# Substitutions in a minibinder against cobalamin adenosyltransferase

The target is cobalamin adenosyltransferase from Sphingomonadales.

Target sequence: MNAPGDGDDFVRHAPVLTGTGAQAAIDAAVAHARASGWALGIAVVDSFAQLIAFHRMDDARMVTIDTAIAKAQSAARMGMPSDRVRELLDGGMASASTIPGVVPLGGGMPIMWRGEMIGAIGVSGGTLPADIEVAEAGARAVTG

Starting binder sequence: MRRVRLNLNGVLMTIELSEDENLEFFLDVADEYFKANGGDSFTEDILAVFEQAYDQSEKEEEQ

This is the structural model for those sequences.
């Protein structure tokens, strides 16, 4: 048993989303989008908002790459769906639009593993509900 | 539809290209990726990596 203050509480261990896990999330999101007839951009980041993988579906507009990445990063940085940031802005919190590295655009979703956020997925190119629906499908594929 | 796959500095990328989307279009996609990740423009080395991935996808389609 360690004495108090010997440094054991300076660090913690956390699960880390792997490339295999990121690709599993992407594959599930793509399958859902394809079944729905949507052509979207999909990005997955780790818990530090660093890009692990992305997938541009056929006919998805070019801008979906940038916005999918931004939505994933926003969700990872805030620890919440990016649509919650949009709701805050729409509800009158104008400062929500000024948070660095955060966007008020729905379609970003944390990826949770046994109560821990291990990354996030971002989806762009559809309607707001479509982007959210596909992001949820991807996030659920990895949830432990 | 053709898929270009590559791993650039640990990032796994899959870009589906329609029949009309050529090398120039693919390089525009790659440029959008760099803008999203804080880059300004391709170096010749990075350009070669993307061009090689594109060329590989054409060989796989022909087989």
């Amino acid at each position: 048993m360690n004495a108090p203050g010997d440094g054991d509480d300076f660090v913690r261990h956390a699960p880390v989303l792997t490339g295999t896990g990121a690709q599993a999330a992407i594959d599930a999101a793509v399958a859902h989008a394809r079944a729905s007839g949507w052509a979207l951009g999909i990005a997955v980041v780790d818990s530090f908002a660093q890009l692990i993988a992305f997938h541009r579906m056929d006919d998805a507009r070019m801008v979906t790459i940038d916005t999918a990445i931004a939505k994933a990063q926003s969700a990872a940085r805030m620890g919440m769906p990016s649509d919650r940031v949009r709701e805050l802005l729409d509800g009158g919190m104008a400062s929500a639009s000024t948070i660095p590295g955060v966007v008020p655009l729905g379609g970003g979703m944390p990826i949770m593993w046994r109560g821990e956020m291990i990354g996030a997925i971002g989806v762009s190119g559809g309607t707001l509900p479509a982007d959210i629906e596909v992001a949820e499908a991807g996030a659920r594929a990895v949830t432990g | 539809m053709r898929r270009v796959r590559l791993n650039l500095n640990g990032v796994l990328m899959t870009i589906e290209l329609s029949e009309d989307e050529n090398l120039e279009f693919f390089l525009d996609v790659a440029d959008e990726y760099f803008k999203a990740n804080g880059g300004d423009s391709f170096t010749e080395d990075i350009l070669a990596v993307f061009e090689q991935a594109y060329d590989q996808s054409e060989k796989e389609e022909e087989q």

All structures and binding outcomes are predictions drawn from a modeled interface, not measurements.

## The pairing strand and its flanks

The first variant changes binder Arg3 to Glu, Glu16 to Leu and Glu21 to His, and is a poorer predicted binder than the starting design, the initial baseline. No reliable complex emerges. In the baseline, Glu16 on the second strand forms a salt bridge with target Arg34, and Glu21 in the following loop forms another with target Arg56. Losing these carboxylates may outweigh any relief of the repulsion between binder Arg3 and target Arg34.

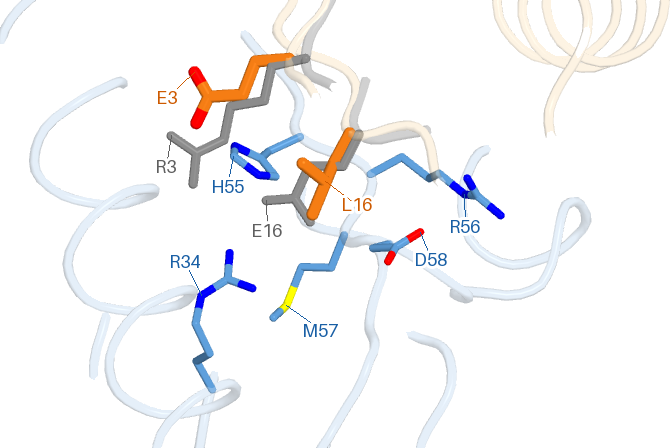
Glu16 to Leu and Arg3 to Glu are overlaid on the baseline pose, with old side chains gray, new ones orange and target residues, including Arg34 and His55, blue. In every panel, a dashed line is a polar contact in that particular model; the text goes by what most predictions agree on, which may be fewer bonds.

Changing Leu12 to Phe, Phe25 to Asp and Ala36 to Arg is predicted to be damaging, and leaves the binder's placement uncertain. Leu12 originally rests against target Gly19 and Ala53, while on the first helix Phe25 meets target Arg56 and Met62, and Ala36 meets target Asp66. Added bulk or charge could disturb any of these sites.

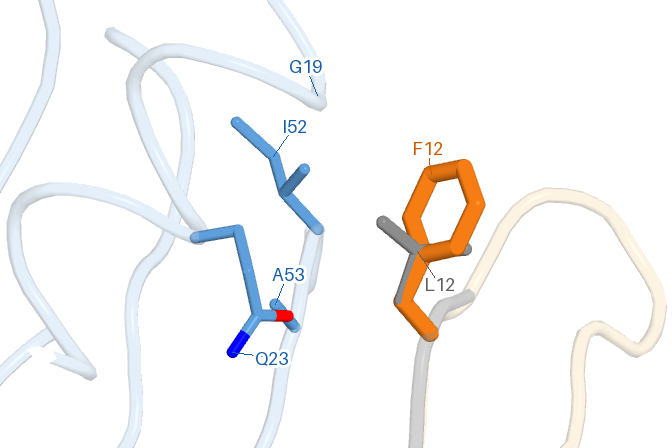
Leu12 to Phe appears beside target Gly19, Gln23, Ile52 and Ala53.

With Met13 to Ile and Phe42 to Met, the design is a far better predicted binder and becomes the baseline. Met13 lay against target Phe54, which isoleucine only grazes, and loop position 42 makes no lasting contact in either form. Binder Val11 gains packing with target Ile52, and Glu16 with target Arg56. Beta-branched isoleucine may steady the strand that pairs with the target, although neither substitution is tested alone.

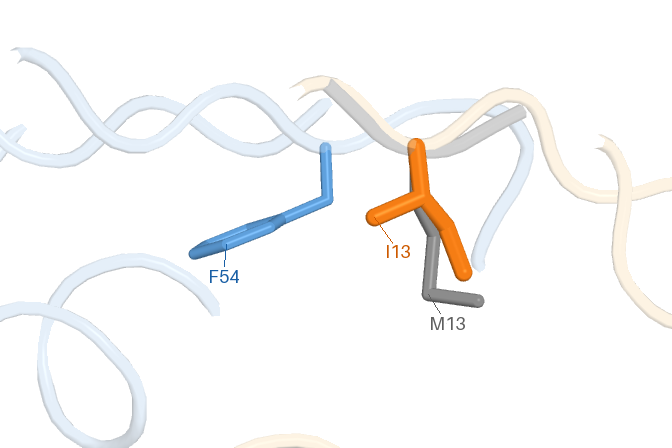
Met13 to Ile is shown with target Phe54.

Replacing Glu16 with Ala and Glu21 with Asn is predicted to be severely damaging, and no convincing bound arrangement remains. Alanine cannot reproduce the Glu16 salt bridge to target Arg34 or its hydrogen bond to target His55, and asparagine lacks the charge that paired with target Arg56. As in the first variant, the two losses cannot be separated.

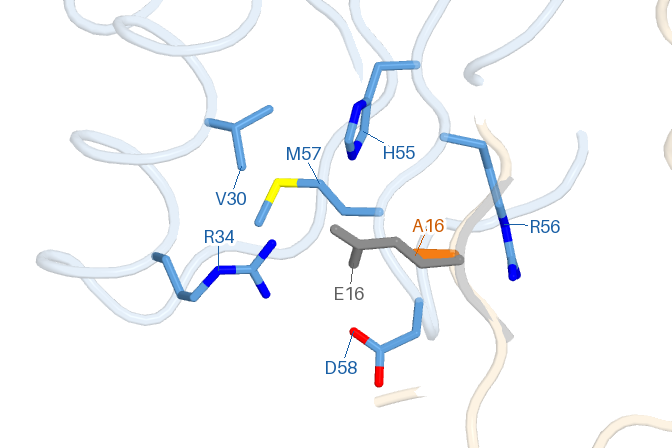
Glu16 to Ala is overlaid on the baseline pose near target Arg34, His55 and Asp58.

Ser18 to Lys, Asn37 to Ser and Leu47 to Gln together give a better predicted binder, and all three enter the baseline. At loop position 18, a hydrogen bond to target Asp59 becomes a salt bridge, a plausible source of the gain. Ser37 only brushes target Leu51 and Ile69, and position 47 has no stable partner. Elsewhere, binder Ala36 reaches target Ile65, while Glu21 loses both its bridge to target Arg56 and its unfavorable proximity to target Asp59.

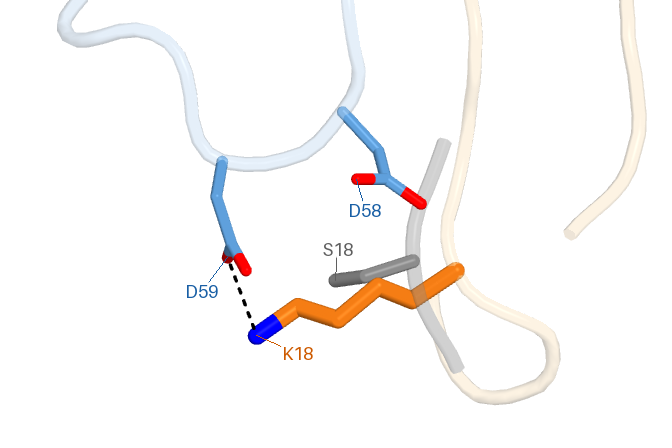
Ser18 to Lys is drawn beside target Asp58 and Asp59.

## The helix face and the adjoining loop

The variant carrying Arg2 to Val, Leu23 to Ala and Val29 to Ile is a much poorer predicted binder, without a dependable docked structure. Of the original residues, only Val29 consistently touches the target, at Met62. The other substitutions might disturb the binder's own fold, but the contacts do not settle the cause.

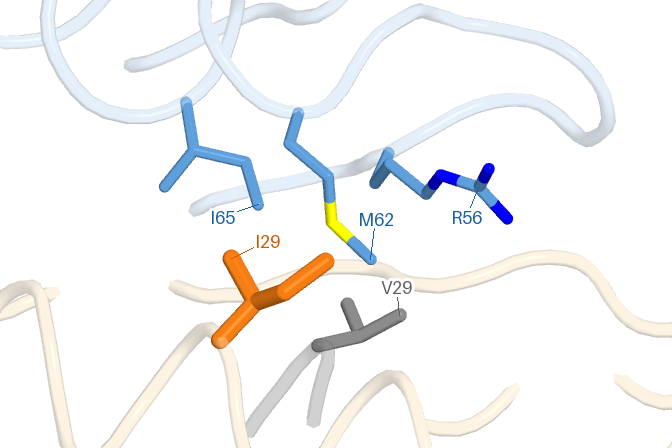
Val29 to Ile is superimposed on the baseline pose by target Arg56, Met62 and Ile65.

Pairing Val29 to Ile with Ala30 to Met is predicted to be damaging. Ile29 keeps target Met62 and reaches target Arg56, while Met30 finds no steady partner. Binder Phe25 loses target Arg56 and Ala36 loses target Ile65, suggesting that the added bulk shifts how the helix sits.

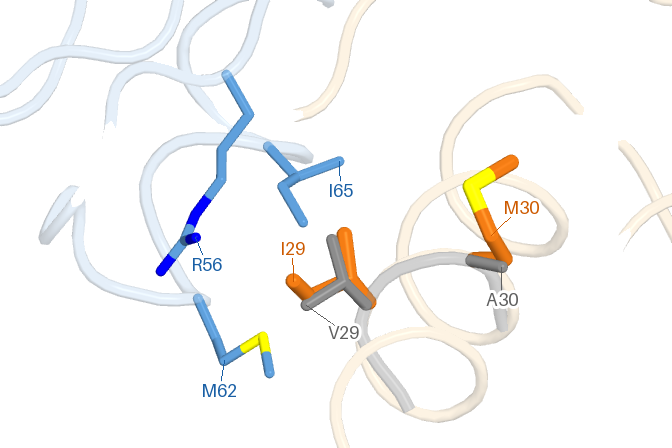
Val29 to Ile and Ala30 to Met appear with target Arg56, Met62 and Ile65.

Glu21 to Asp with Glu62 to Gln is predicted to be tolerated, and the baseline is retained. Binder Glu21 now only skims target Arg56, so shortening it probably sacrifices little, even though the aspartate lies near the like charge of target Asp58. Binder position 62 makes no persistent contact.

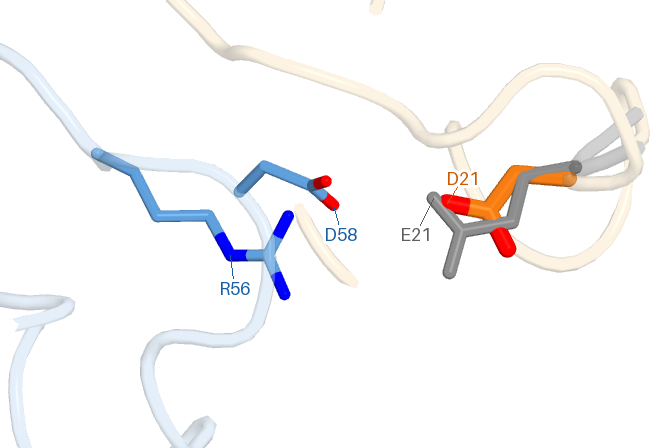
Glu21 to Asp is shown near target Arg56 and Asp58.

When Val29 to Ile accompanies Phe34 to Leu, predicted binding is essentially unchanged, and neither is kept. Ile29 again gains target Arg56 as binder Phe25 gives it up, so the extra methyl group seems merely to redistribute packing. Binder position 34 does not engage the target steadily.

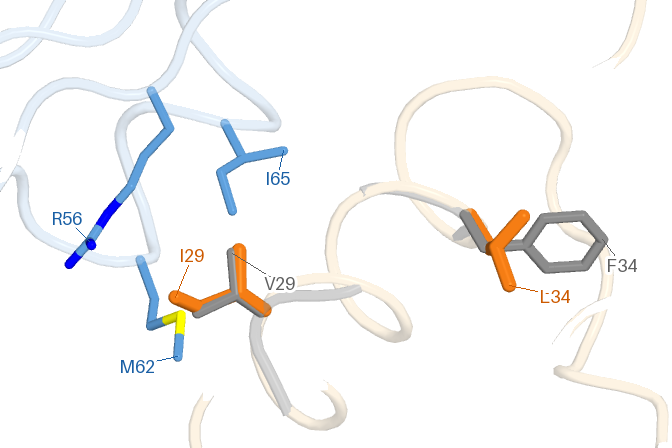
Val29 to Ile and Phe34 to Leu are drawn with target Arg56, Met62 and Ile65.

Met1 to Glu with Val29 to Leu yields a poorer predicted binder. Leucine extends from target Met62 to Arg56 and Ile65, but binder Phe25 loses both its partners. Glu1 still lies against target Asp58, now placing one acid beside another. Either effect might outweigh the restored bridge between binder Glu21 and target Arg56.

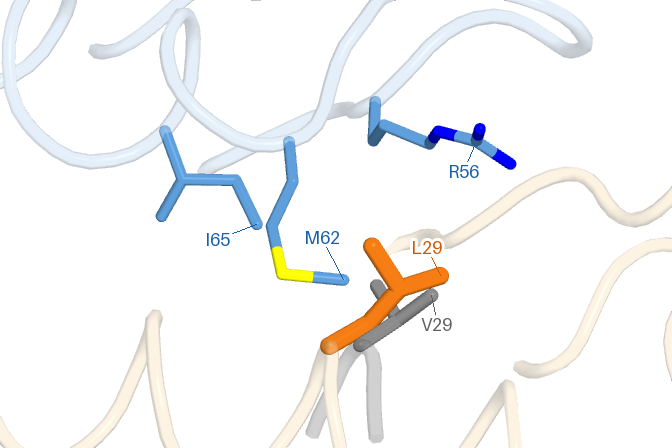
Val29 to Leu appears among target Arg56, Met62 and Ile65.

The combination of Glu21 to Gln, Val29 to Gly and Tyr33 to Gln is predicted to be highly damaging, and the binder cannot be placed with confidence. In the baseline, Tyr33 covers a hydrophobic patch formed by target Leu51, Phe54, Ile65 and Ile69. Glutamine is probably a poor substitute for that ring, while glycine removes the side chain facing target Met62 and tends to destabilize helices.

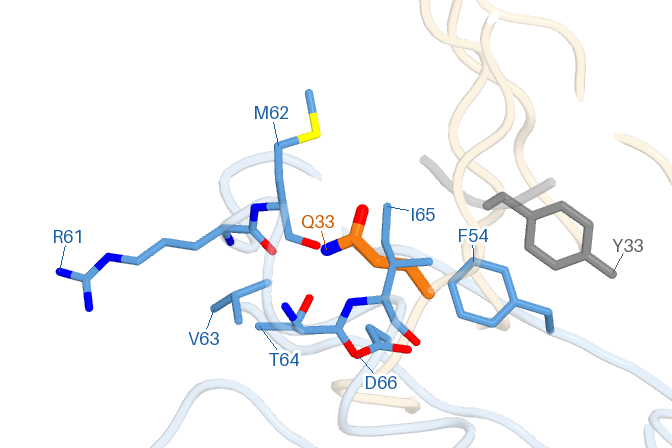
Tyr33 to Gln is overlaid on the baseline pose near target Phe54, Met62 and Ile65.

Val29 to Ile with Lys35 to Arg is predicted to be neutral and is not carried forward. Position 35 has no regular target contact, and Ile29 adds target Arg56 while binder Phe25 loses target Arg56 and Met62. Isoleucine thus appears acceptable, which points to its companion substitutions, or to the combinations, in the earlier setbacks.

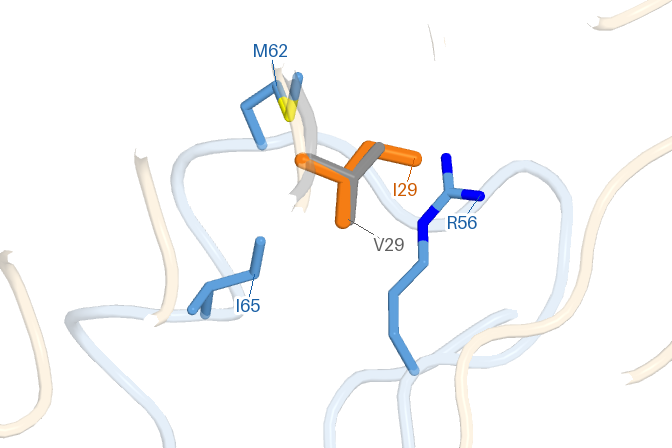
Val29 to Ile is shown facing target Arg56, Met62 and Ile65.

## The strand edge and the periphery

Changing Leu8 to His, Gly38 to Ser and Asp45 to Glu is predicted to be tolerated, leaving the baseline in place. These positions, in the first strand, a loop and the second helix, form no sustained target contacts before or after substitution.

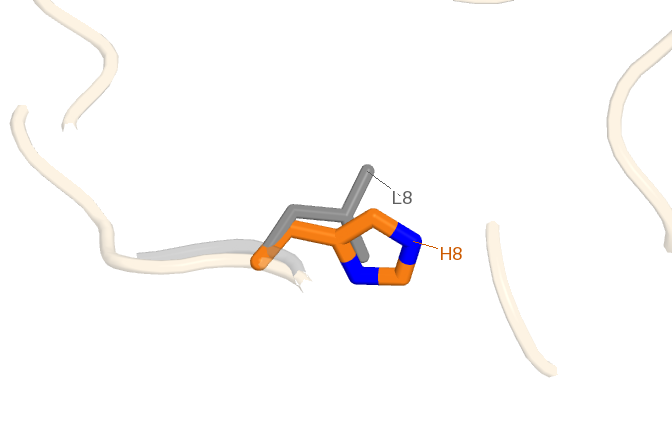
Leu8 to His is shown with no target residue near enough to draw.

Val11 to Ala, Phe25 to Arg and Asp28 to Tyr make a far poorer predicted binder. Ala11 retains target Leu51 and Ile52 but loses Ala53, and neighboring Leu12 lets go of target Gly19 and Ala53. Arg25 trades aromatic packing for a positive charge near target Arg56. New packing between Tyr28 and target Met62 apparently cannot compensate.

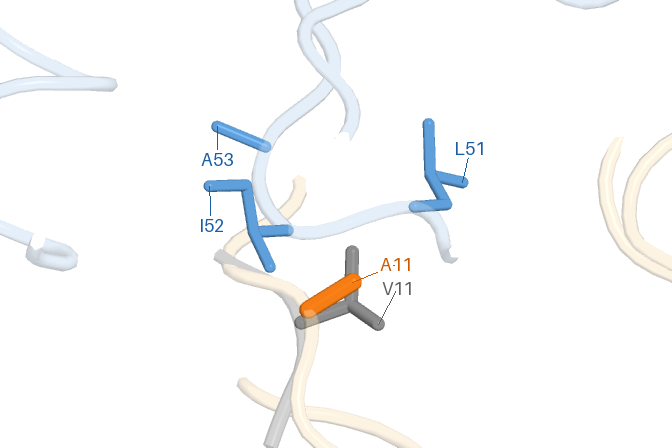
Val11 to Ala appears beside target Leu51, Ile52 and Ala53.

Combining Glu21 to Asp with Gly38 to Ser is predicted to be strongly damaging, with no trustworthy model of the complex. Each was tolerated in another variant, and neither original residue makes substantial contact in the baseline, so the contacts offer no explanation.

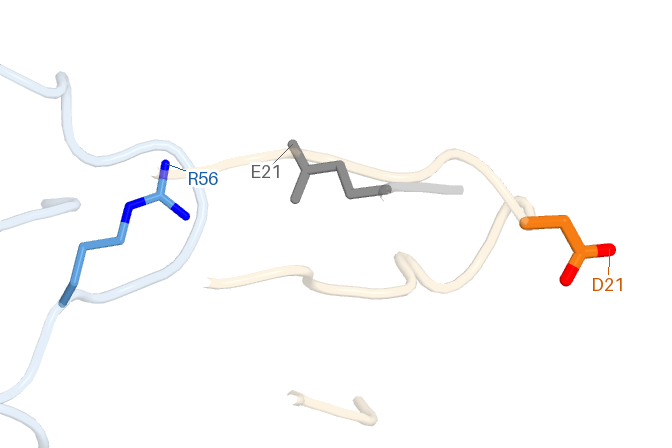
Glu21 to Asp is superimposed on the baseline pose near target Arg56.

With Arg3 to Trp, Leu12 to Ala and Ala36 to Glu, the design is a much poorer predicted binder. Trp3 removes a repulsion with target Arg34 and leans on target His55. However, Ala12 keeps only its backbone hydrogen bonds to target Ile52 and Phe54, losing the packing leucine supplied. Binder Glu36 and Glu32 also sit near the negative charge of target Asp66. Lost packing and repulsion may both contribute.

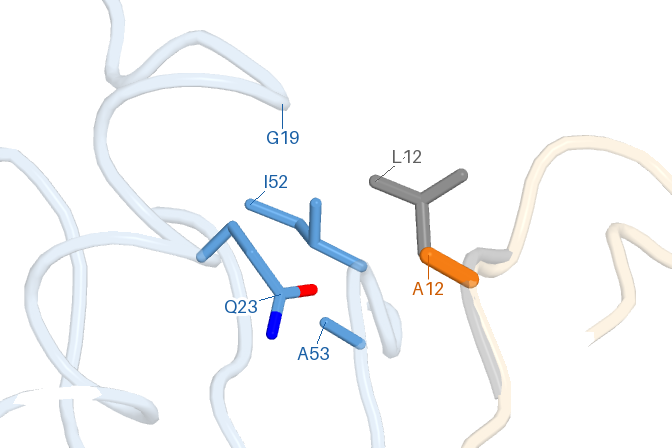
Leu12 to Ala is drawn with target Gly19, Gln23, Ile52 and Ala53.

Thr14 to Ile with Lys18 to Leu is predicted to be very damaging. Ile14 preserves the backbone bonds to target Phe54 and Arg56 and the contact with target His55. Leu18 replaces the salt bridge with a nonpolar group against target Asp58 and Asp59, a likely mismatch. Binder Leu12 also loses target Gly19, so a strand disturbance is possible, and the return of binder Glu21's bridge to target Arg56 does not rescue the variant.

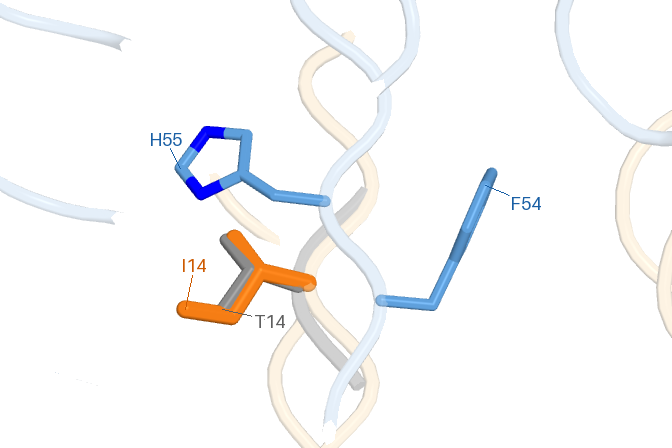
Thr14 to Ile is shown beside target Phe54 and His55.

## The interface as a whole

The best design carries Met13 to Ile, Ser18 to Lys, Asn37 to Ser, Phe42 to Met and Leu47 to Gln. It is a far better predicted binder than the start, with a confidently modeled interface.

Final binder sequence: MRRVRLNLNGVLITIELKEDENLEFFLDVADEYFKASGGDSMTEDIQAVFEQAYDQSEKEEEQ

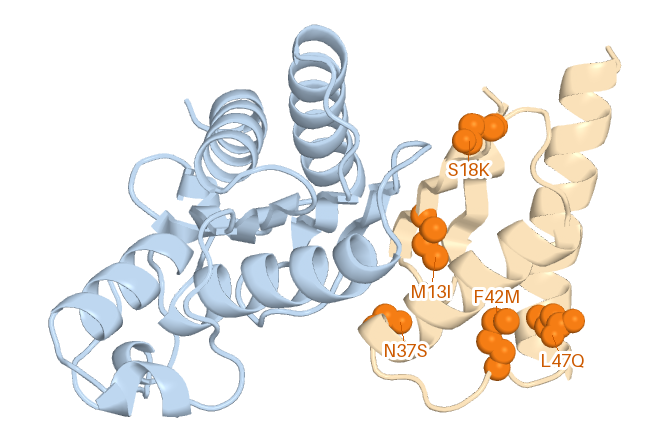
The final complex shows the target in pale blue, the binder in pale orange and the substituted side chains as orange spheres.

The predictions favor a binder strand whose positions 12, 14 and 16 pair with the backbone of target Ile52, Phe54 and Arg56. One end carries hydrophobic Val11 and Leu12, while the other offers complementary charges, Glu16 for target Arg34 and Lys18 for target Asp59. Ile13 may support this strand indirectly. On the helix, the favored pattern is aromatic Phe25 and Tyr33 with compact Val29 and Ala36, covering the target surface around Phe54, Met62 and Ile65.

Although every variant combines substitutions, the predictions argue against trimming binder positions 11 and 12, removing the charges at 16 and 18, making 25 or 33 polar and nonaromatic, or adding acids beside target Asp58 and Asp66. Enlarging binder Val29 brings no predicted advantage, and substitutions tolerated in separate variants need not be tolerated together.